Interviewer: The target is the sorting nexin MVP1 from Komagataella, possibly just one domain of it. Its sequence is: MTNTLLQNLPPVPIQLENDEESNNWCTEVSIPNYSAIQDSYVVFHILVTTRRGKLELFKRYSEFVKFRQSLLTEAPFKAKAIPKLPPKIMAKIPSKSQLEKRRRGLETFLNFVLLDSDLMGSSIKEFIGAKNER

The starting binder is an antibody Fv: VH: QVQLVQSGAEVKKPGSSVKVSCKASGDSINRLIVSWVRQAPGQGLEWMGGIVPIYDATNYAPKFQDTVTITADKSTNTVYMEMRSLRSEDTAVYYCASRAIGSELVGTLDPWGQGTLVTVSS VL: QSALTQPASVSGSPGQSITISCTGTSSEVGLSDFVSWYQQHPGKAPKLMIFDVSKRPSGVSNRFSGSKSGNTASLTISGLQVEDEADYYCSSYYINNRITVFGGGTKLTVL

In silico complex, binder last:
């Protein structure tokens, strides 16, 4: 292993005890900033607070699109509840206002999906970069 | 584990430039954040800047914004730091250091390269 | 950006405890969880000793502990040993712009 494990959030045994509170692997998520790369695309800086520590991730809009589609495939019974992403920005050079609106919309989306313990599965693990140990 | 190996020591004249390499092994630089830190003789650590190589996303301390360029070559798994318009006060050991993206070690530098001494004298 | 302030030197005897302070702004220390400590022996690269204010990486002795109060972070070394003689740096990470700042460093002498 190359670093401190972001442990796969193991399935919590199905029990009637308060161990289900430990299933809330993510306690907070924010998108504090973004970087514009050579006027070509924007990378969003994501801070995820877990019960074991904090993670810093970097994702572009298209990676959120893929993530949402993967969630819809994995949890089809929740499809209507999973929020839409903020719209694509068609301009080559988005304004600061458009980027801030997108940042807030993506942040809202992540707060909905990462804080919902019923959605934890392979889509979220892939998005955050969790890996099986071998 | 990730290991960082830097290029050898250099002697430079004022006004010239230097480009120090930092080759990673044990993981792809596309999964790393890489920083450069310098240390003048008898002095403390000074963070210069960093890169997120998968996106070529750079950031610099304001002091170095105009003189330092950090780049990544993903095909050789190597990060470079180039410093231009060298002055004698730029004599220092230059370290690269990294952190894995998605690790719980946010804001830290581990591991470190061995350091590269750059001496600027006329 | 403001510099983190550390004492230039501290000293202690083997077996004793010492504390190294690191004072910054509220954005650097008081309201930030991204405070780290590094140990550097002469001629070597720094080694991460403490992250997230108080957490130890694997392989770091539990003699090293970290804390903060207000805008001051502290590194405490208990059961001081001769090999603890080194330079110690605190650092803070600004998550919004991904900038790292270091303190000026503290030379620890073990007498």

Where does it sit?

Designer: Mainly across the target's beta strands, around E56 and F58, reaching E63 on a helix. All structures and changes in binding here are computed, and none is measured. Numbering runs sequentially along each chain. Binder residues carry VH or VL, and unlabelled ones are the target's. Each design is compared with the best so far, the reference.

Interviewer: How's binding affected by VH D27G with VL E28D?

Designer: Positively, in the prediction, so this becomes the reference. Neither position, in CDR-H1 and CDR-L1, has a steady target contact before or after. The binder settles differently, but the contacts don't explain the gain.

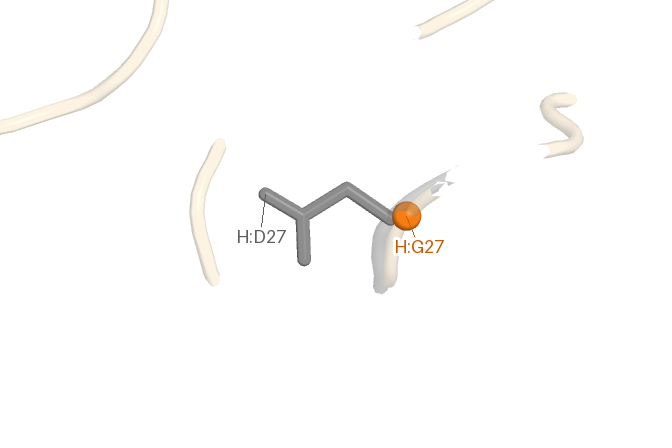
VH D27G, with no target residue near enough to draw; in close-ups the old side chain is gray, the new one orange and the target's residues blue. Throughout, dashed lines are the polar contacts of just the one model drawn; a bond that most other predictions lack is treated as absent in the text.

Interviewer: Suppose someone swaps in VH I101F/D110N. Is that an upgrade?

Designer: No, a large predicted downgrade. In CDR-H3, VH F101 rests against F58 just as the isoleucine does, while VH N110 gives up packing with P11 and only grazes Q7. The ring may be too bulky, or the lost contact may matter.

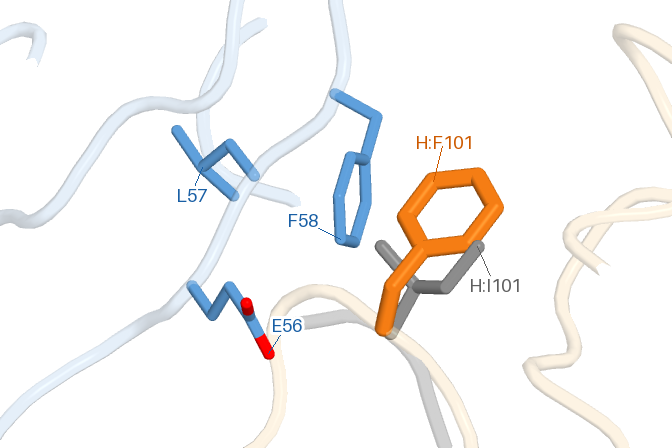
VH I101F beside target E56, L57 and F58.

Interviewer: Estimate whether VH E104Y/L105R improves, impairs or maintains binding.

Designer: It likely improves it, and both substitutions carry forward. VH E104 lies against I14 and R52; with the binder repositioned, the tyrosine covers T50, R52, G53 and L55. VH R105 loses the leucine's contact with P11 and just brushes R134. I suspect the broad ring suits this partly nonpolar patch, though it isn't tested alone.

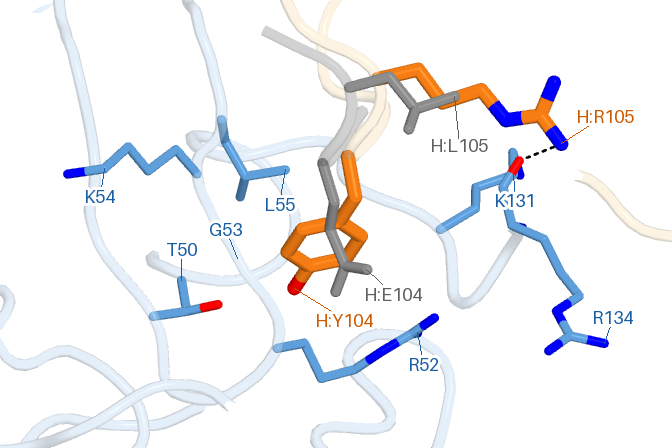
VH E104Y/L105R with target T50, R52, G53, L55 and R134.

Interviewer: How does VH Y55K/G102T/S103D with VL K55P look?

Designer: Poor; predicted binding deteriorates. VH Y55, in CDR-H2, nestles among Y41, V43, F58, R60 and E63, hydrogen-bonding to E63 and the F58 backbone. Lysine makes a salt bridge with E63 but loses that backbone bond and much of the packing. As the binder moves, VH T102 meets G129, VH D103 stays peripheral, and VL P55 drops a hydrogen bond to the R52 backbone.

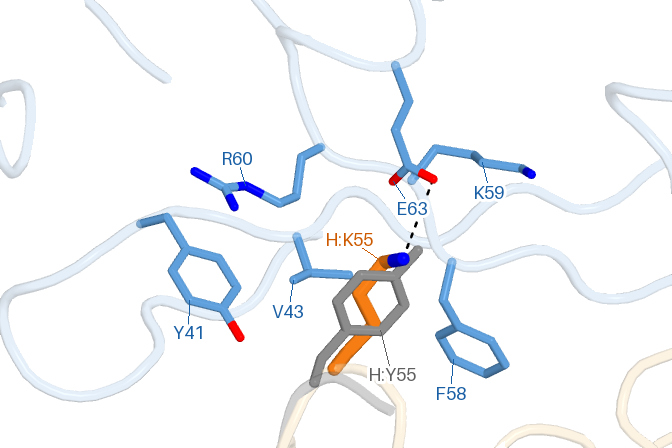
VH Y55K among target Y41, V43, F58, R60 and E63.

Interviewer: After VH Y55R/R99Q with VL F51G/Y93N, does binding go down?

Designer: Yes, the prediction falls steeply. VH R55 pairs with E63 but keeps only V43 as a packing partner. Meanwhile E56 loses both its salt bridge with VH R99 and its hydrogen bond with VL Y93, plausibly leaving its charge poorly compensated. The framework substitution VL F51G removes only a faint touch on R134.

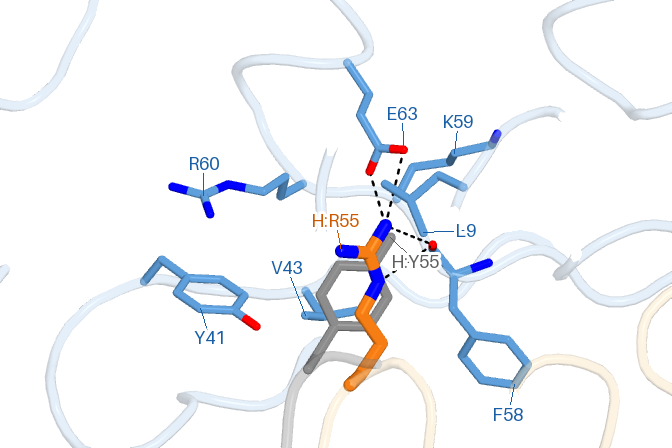
VH Y55R with target Y41, V43, F58 and E63.

Interviewer: What do VH Y55F and VL N96S do to binding?

Designer: They lower it, as modelled. Phenylalanine keeps most of the ring packing but lacks the hydroxyl, and the position's hydrogen bonds disappear. VL S96, in CDR-L3, retains the backbone bond to N33, so the missing hydroxyl is the likelier cause.

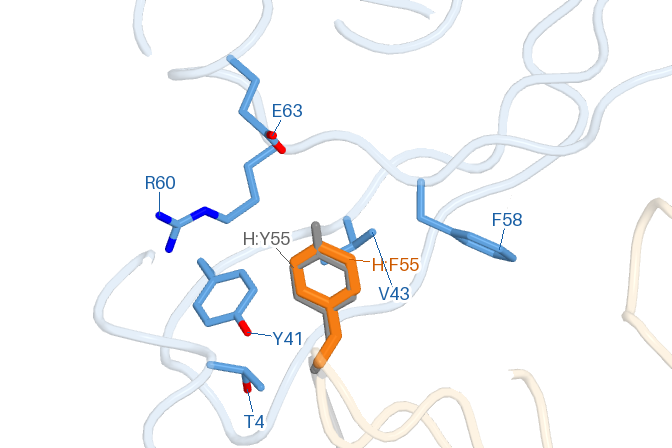
VH Y55F with target Y41, V43, F58, R60 and E63.

Interviewer: Would VH Y104R with VL Y93R be an upgrade?

Designer: No, a computed downgrade. VH R104 keeps most of the tyrosine's packing, adding a salt bridge with E20 and hydrogen bonds to T50 and the Q15 backbone. VL R93 replaces the tyrosine's hydrogen bond and packing at E56 with a salt bridge, and VL I95 leaves E56 for P32. Perhaps the new charge pairs don't repay the cost of stripping water from flexible, charged side chains.

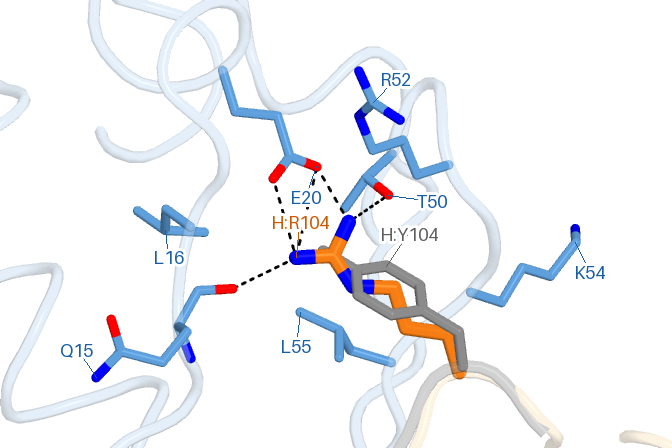
VH Y104R with target Q15, E20, T50, R52 and L55.

Interviewer: What's your estimate for VH R105I with VL L31I/F34Y/N96V?

Designer: It likely impairs binding. VL Y34 adds a hydrogen bond to its packing with K54, and VL V96 adds packing to its backbone bond with N33. VH I105 and VL I31 have no steady contact. In the altered pose VH Y104 reaches I14, while VH V106 parts from E56. The contacts offer no clear explanation.

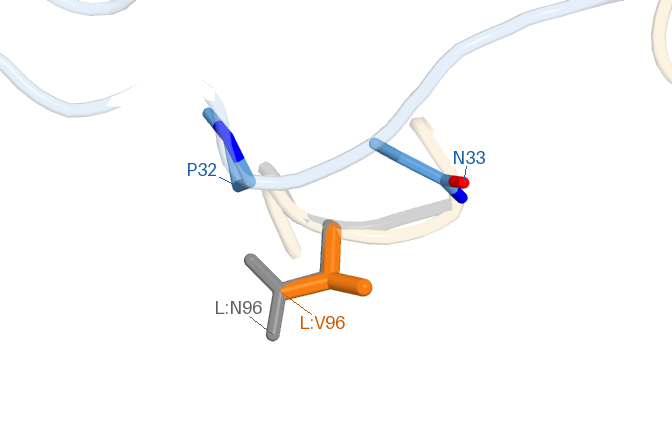
VL N96V beside target P32 and N33.

Interviewer: How does VH Y55F look alongside VL R98H?

Designer: Very poor, with a large predicted loss. The hydrogen bonds of VH Y55 vanish again. VL R98 lies against H45 and F58; histidine bonds to H45 and E56 but leaves F58, as does VH V52. Uncovering that aromatic ring may compound the loss of the hydroxyl.

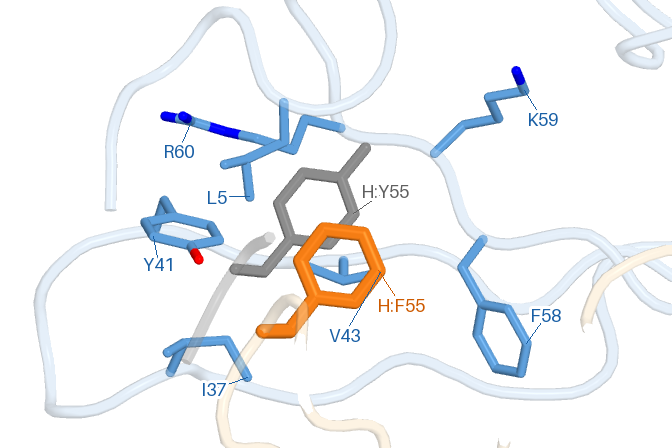
VH Y55F with target Y41, V43, F58 and R60.

Interviewer: Does binding drop with VH Y55Q/A57S?

Designer: Yes, it's predicted to. Glutamine preserves the tyrosine's hydrogen bonds but no longer packs with Y41, F58 or E63. VH S57 only skims S35 and I37, and the repositioned binder gains a salt bridge between VL D33 and K54. Taken with the phenylalanine designs, this suggests VH position 55 needs ring and hydroxyl together.

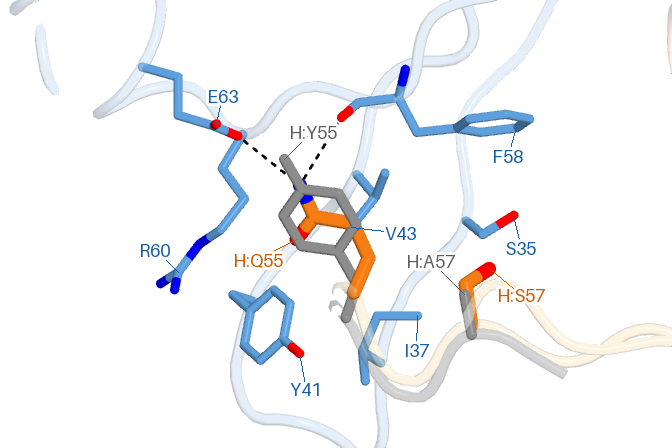
VH Y55Q/A57S with target S35, I37, Y41, F58 and E63.

Interviewer: How's binding affected by VH D56E/A57S/R105E with VL R98K?

Designer: Very negatively, by the calculation. VL K98 stays against H45 and bonds to S35, but lets go of F58, perhaps because it lacks arginine's flat end group. VH E56 and VH E105 lose light touches on I37 and R134, and VH S57 remains marginal. Blame can't be assigned to any one.

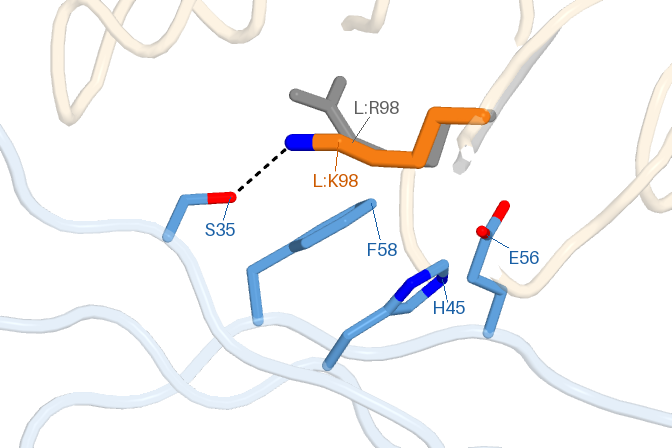
VL R98K with target S35, H45, E56 and F58.

Interviewer: Suppose we take VH I101L with VL Y93L. Any upgrade?

Designer: No, a downgrade is expected. VH L101 still meets F58, but VL L93 loses the tyrosine's hydrogen bond and packing with E56. A new salt bridge from VL R98 to E56 apparently doesn't make up for it.

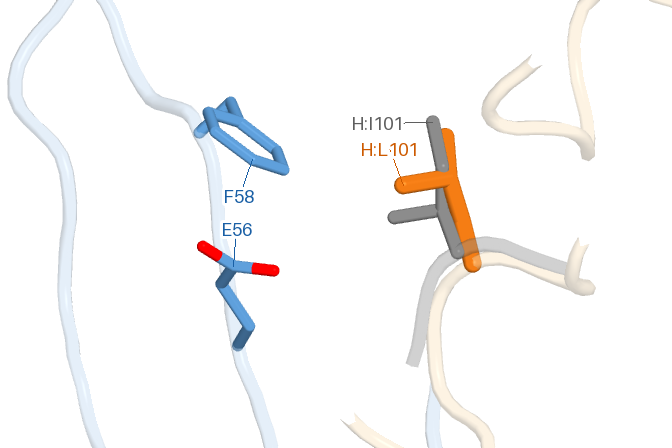
VH I101L beside target E56 and F58.

Interviewer: Estimate the effect of VH A57D/R105Y with VL L31I/N96I.

Designer: It likely improves binding, and all four enter the reference. VH A57 hardly reaches I37, whereas aspartate sits against it and hydrogen-bonds to S35 and H45. VL I96 keeps the backbone bond to N33 and adds nonpolar contact with P32. VH Y105 grazes L9 and P10, VL I31 stays out of contact, and the binder adjusts so that VH Y104 meets I14. A short carboxylate seems well matched to those polar partners, but no substitution is isolated.

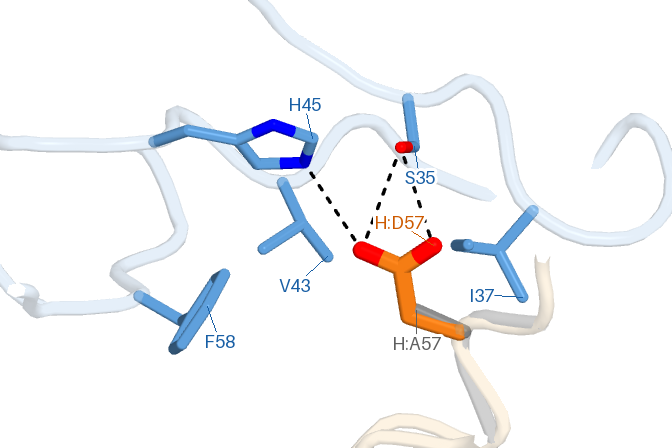
VH A57D with target S35, I37 and H45.

Interviewer: How does VH Y55R/S103G with VL P57W/I96V look?

Designer: Poor; modelled binding weakens. VH R55 again trades most of the tyrosine's packing for a salt bridge with E63. VH G103 stays peripheral, but neighbouring VH G102 loses its backbone bond to E56, possibly through a looser loop. VL V96 touches N33 instead of P32, and VL W57 loses a slight contact with N8.

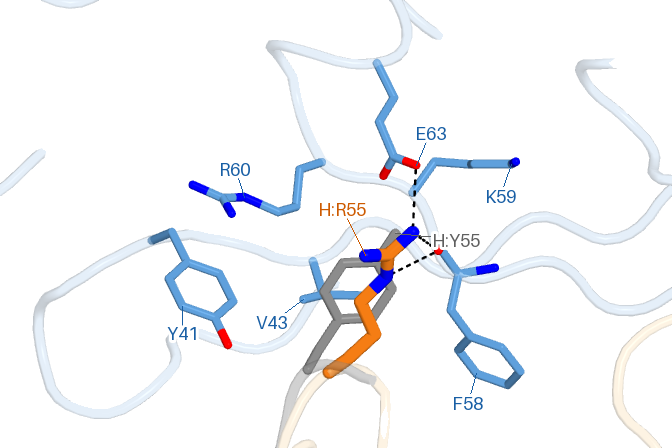
VH Y55R with target Y41, V43, F58, R60 and E63.

Interviewer: After VH R99G/G102H/V106M/D110S, does binding fall?

Designer: Yes, in the prediction. CDR-H3 finds new contacts in a changed pose: VH H102 meets L57 and F58, VH M106 swaps L55 for L47, and VH S110 reaches L9. The backbone bond to E56 passes from VH position 102 to VH S103. But VH G99 forfeits the salt bridge with E56, and VL F34 leaves L47, which may outweigh those gains.

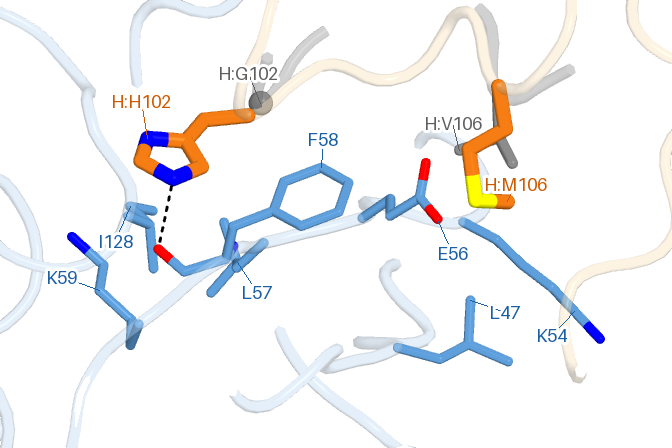
VH G102H/V106M with target L47, K54, E56, L57 and F58.

Interviewer: And how do VH D57E/V106R affect binding?

Designer: Very negatively, as computed. The complex has no reliable placement, so new contacts can't be read. Glutamate may overshoot S35 and H45, and arginine puts a long, positive side chain where valine fits against K54, L55 and E56. Either could be disruptive.

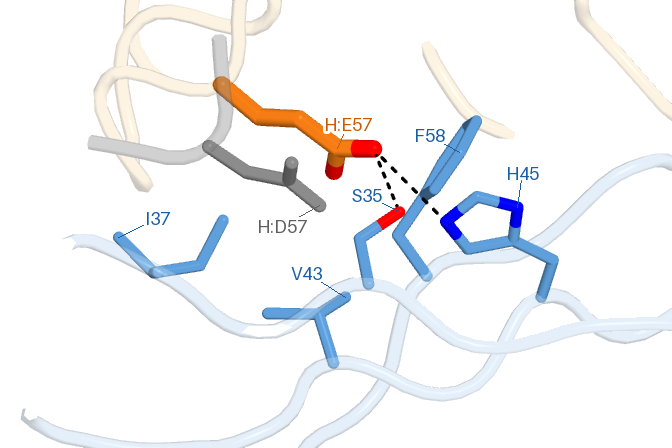
VH D57E with target S35, I37 and H45.

Interviewer: Would swapping in VH Y104H with VL R98S be an upgrade?

Designer: No, a predicted downgrade. VH H104 keeps R52, G53 and L55 and bonds to T50, but loses I14. VL S98 is too short to cover H45 and F58, and the binder shifts. Both smaller side chains seem to sacrifice useful packing.

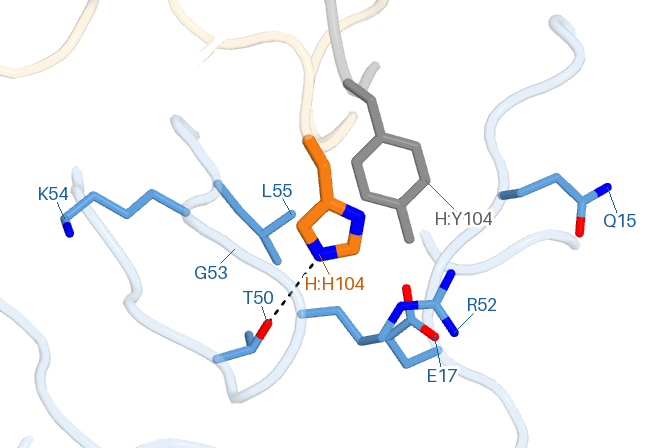
VH Y104H with target T50, R52, G53 and L55.

Interviewer: Which design comes out best overall?

Designer: The one with VH D27G/A57D/E104Y/L105Y and VL E28D/L31I/N96I. It is predicted to bind far better than the start, with a confidently modelled interface: VH: QVQLVQSGAEVKKPGSSVKVSCKASGGSINRLIVSWVRQAPGQGLEWMGGIVPIYDDTNYAPKFQDTVTITADKSTNTVYMEMRSLRSEDTAVYYCASRAIGSYYVGTLDPWGQGTLVTVSS VL: QSALTQPASVSGSPGQSITISCTGTSSDVGISDFVSWYQQHPGKAPKLMIFDVSKRPSGVSNRFSGSKSGNTASLTISGLQVEDEADYYCSSYYIINRITVFGGGTKLTVL

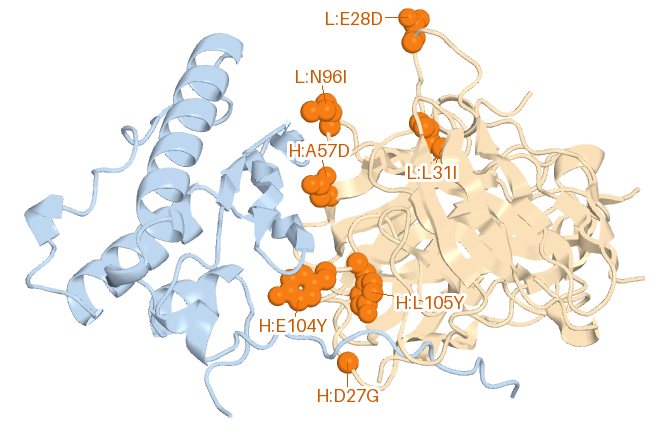
The final complex, target pale blue and binder pale orange, with side chains that differ from the start as orange spheres.

Interviewer: So what does this target want from a binder?

Designer: The predictions favor keeping F58 covered by VH I33, VH V52, VH Y55, VH I101 and VL R98. They favor varied partners for E56: a salt bridge from VH R99, a hydrogen bond from VL Y93, a backbone bond from VH G102, and compact nonpolar packing from VH V106 and VL I95. Tyrosine appears to suit VH position 55, supplying both ring and hydroxyl. At the edges, the favored design has a tyrosine at VH 104 against R52 and L55, a short acid at VH 57 facing S35 and H45, and an isoleucine at VL 96 beside P32.

Since substitutions come in groups, these preferences are inferences. Still, the predictions argue against trading the interface tyrosines for charged side chains, removing the partners of E56, or giving up packing with F58 for an extra hydrogen bond.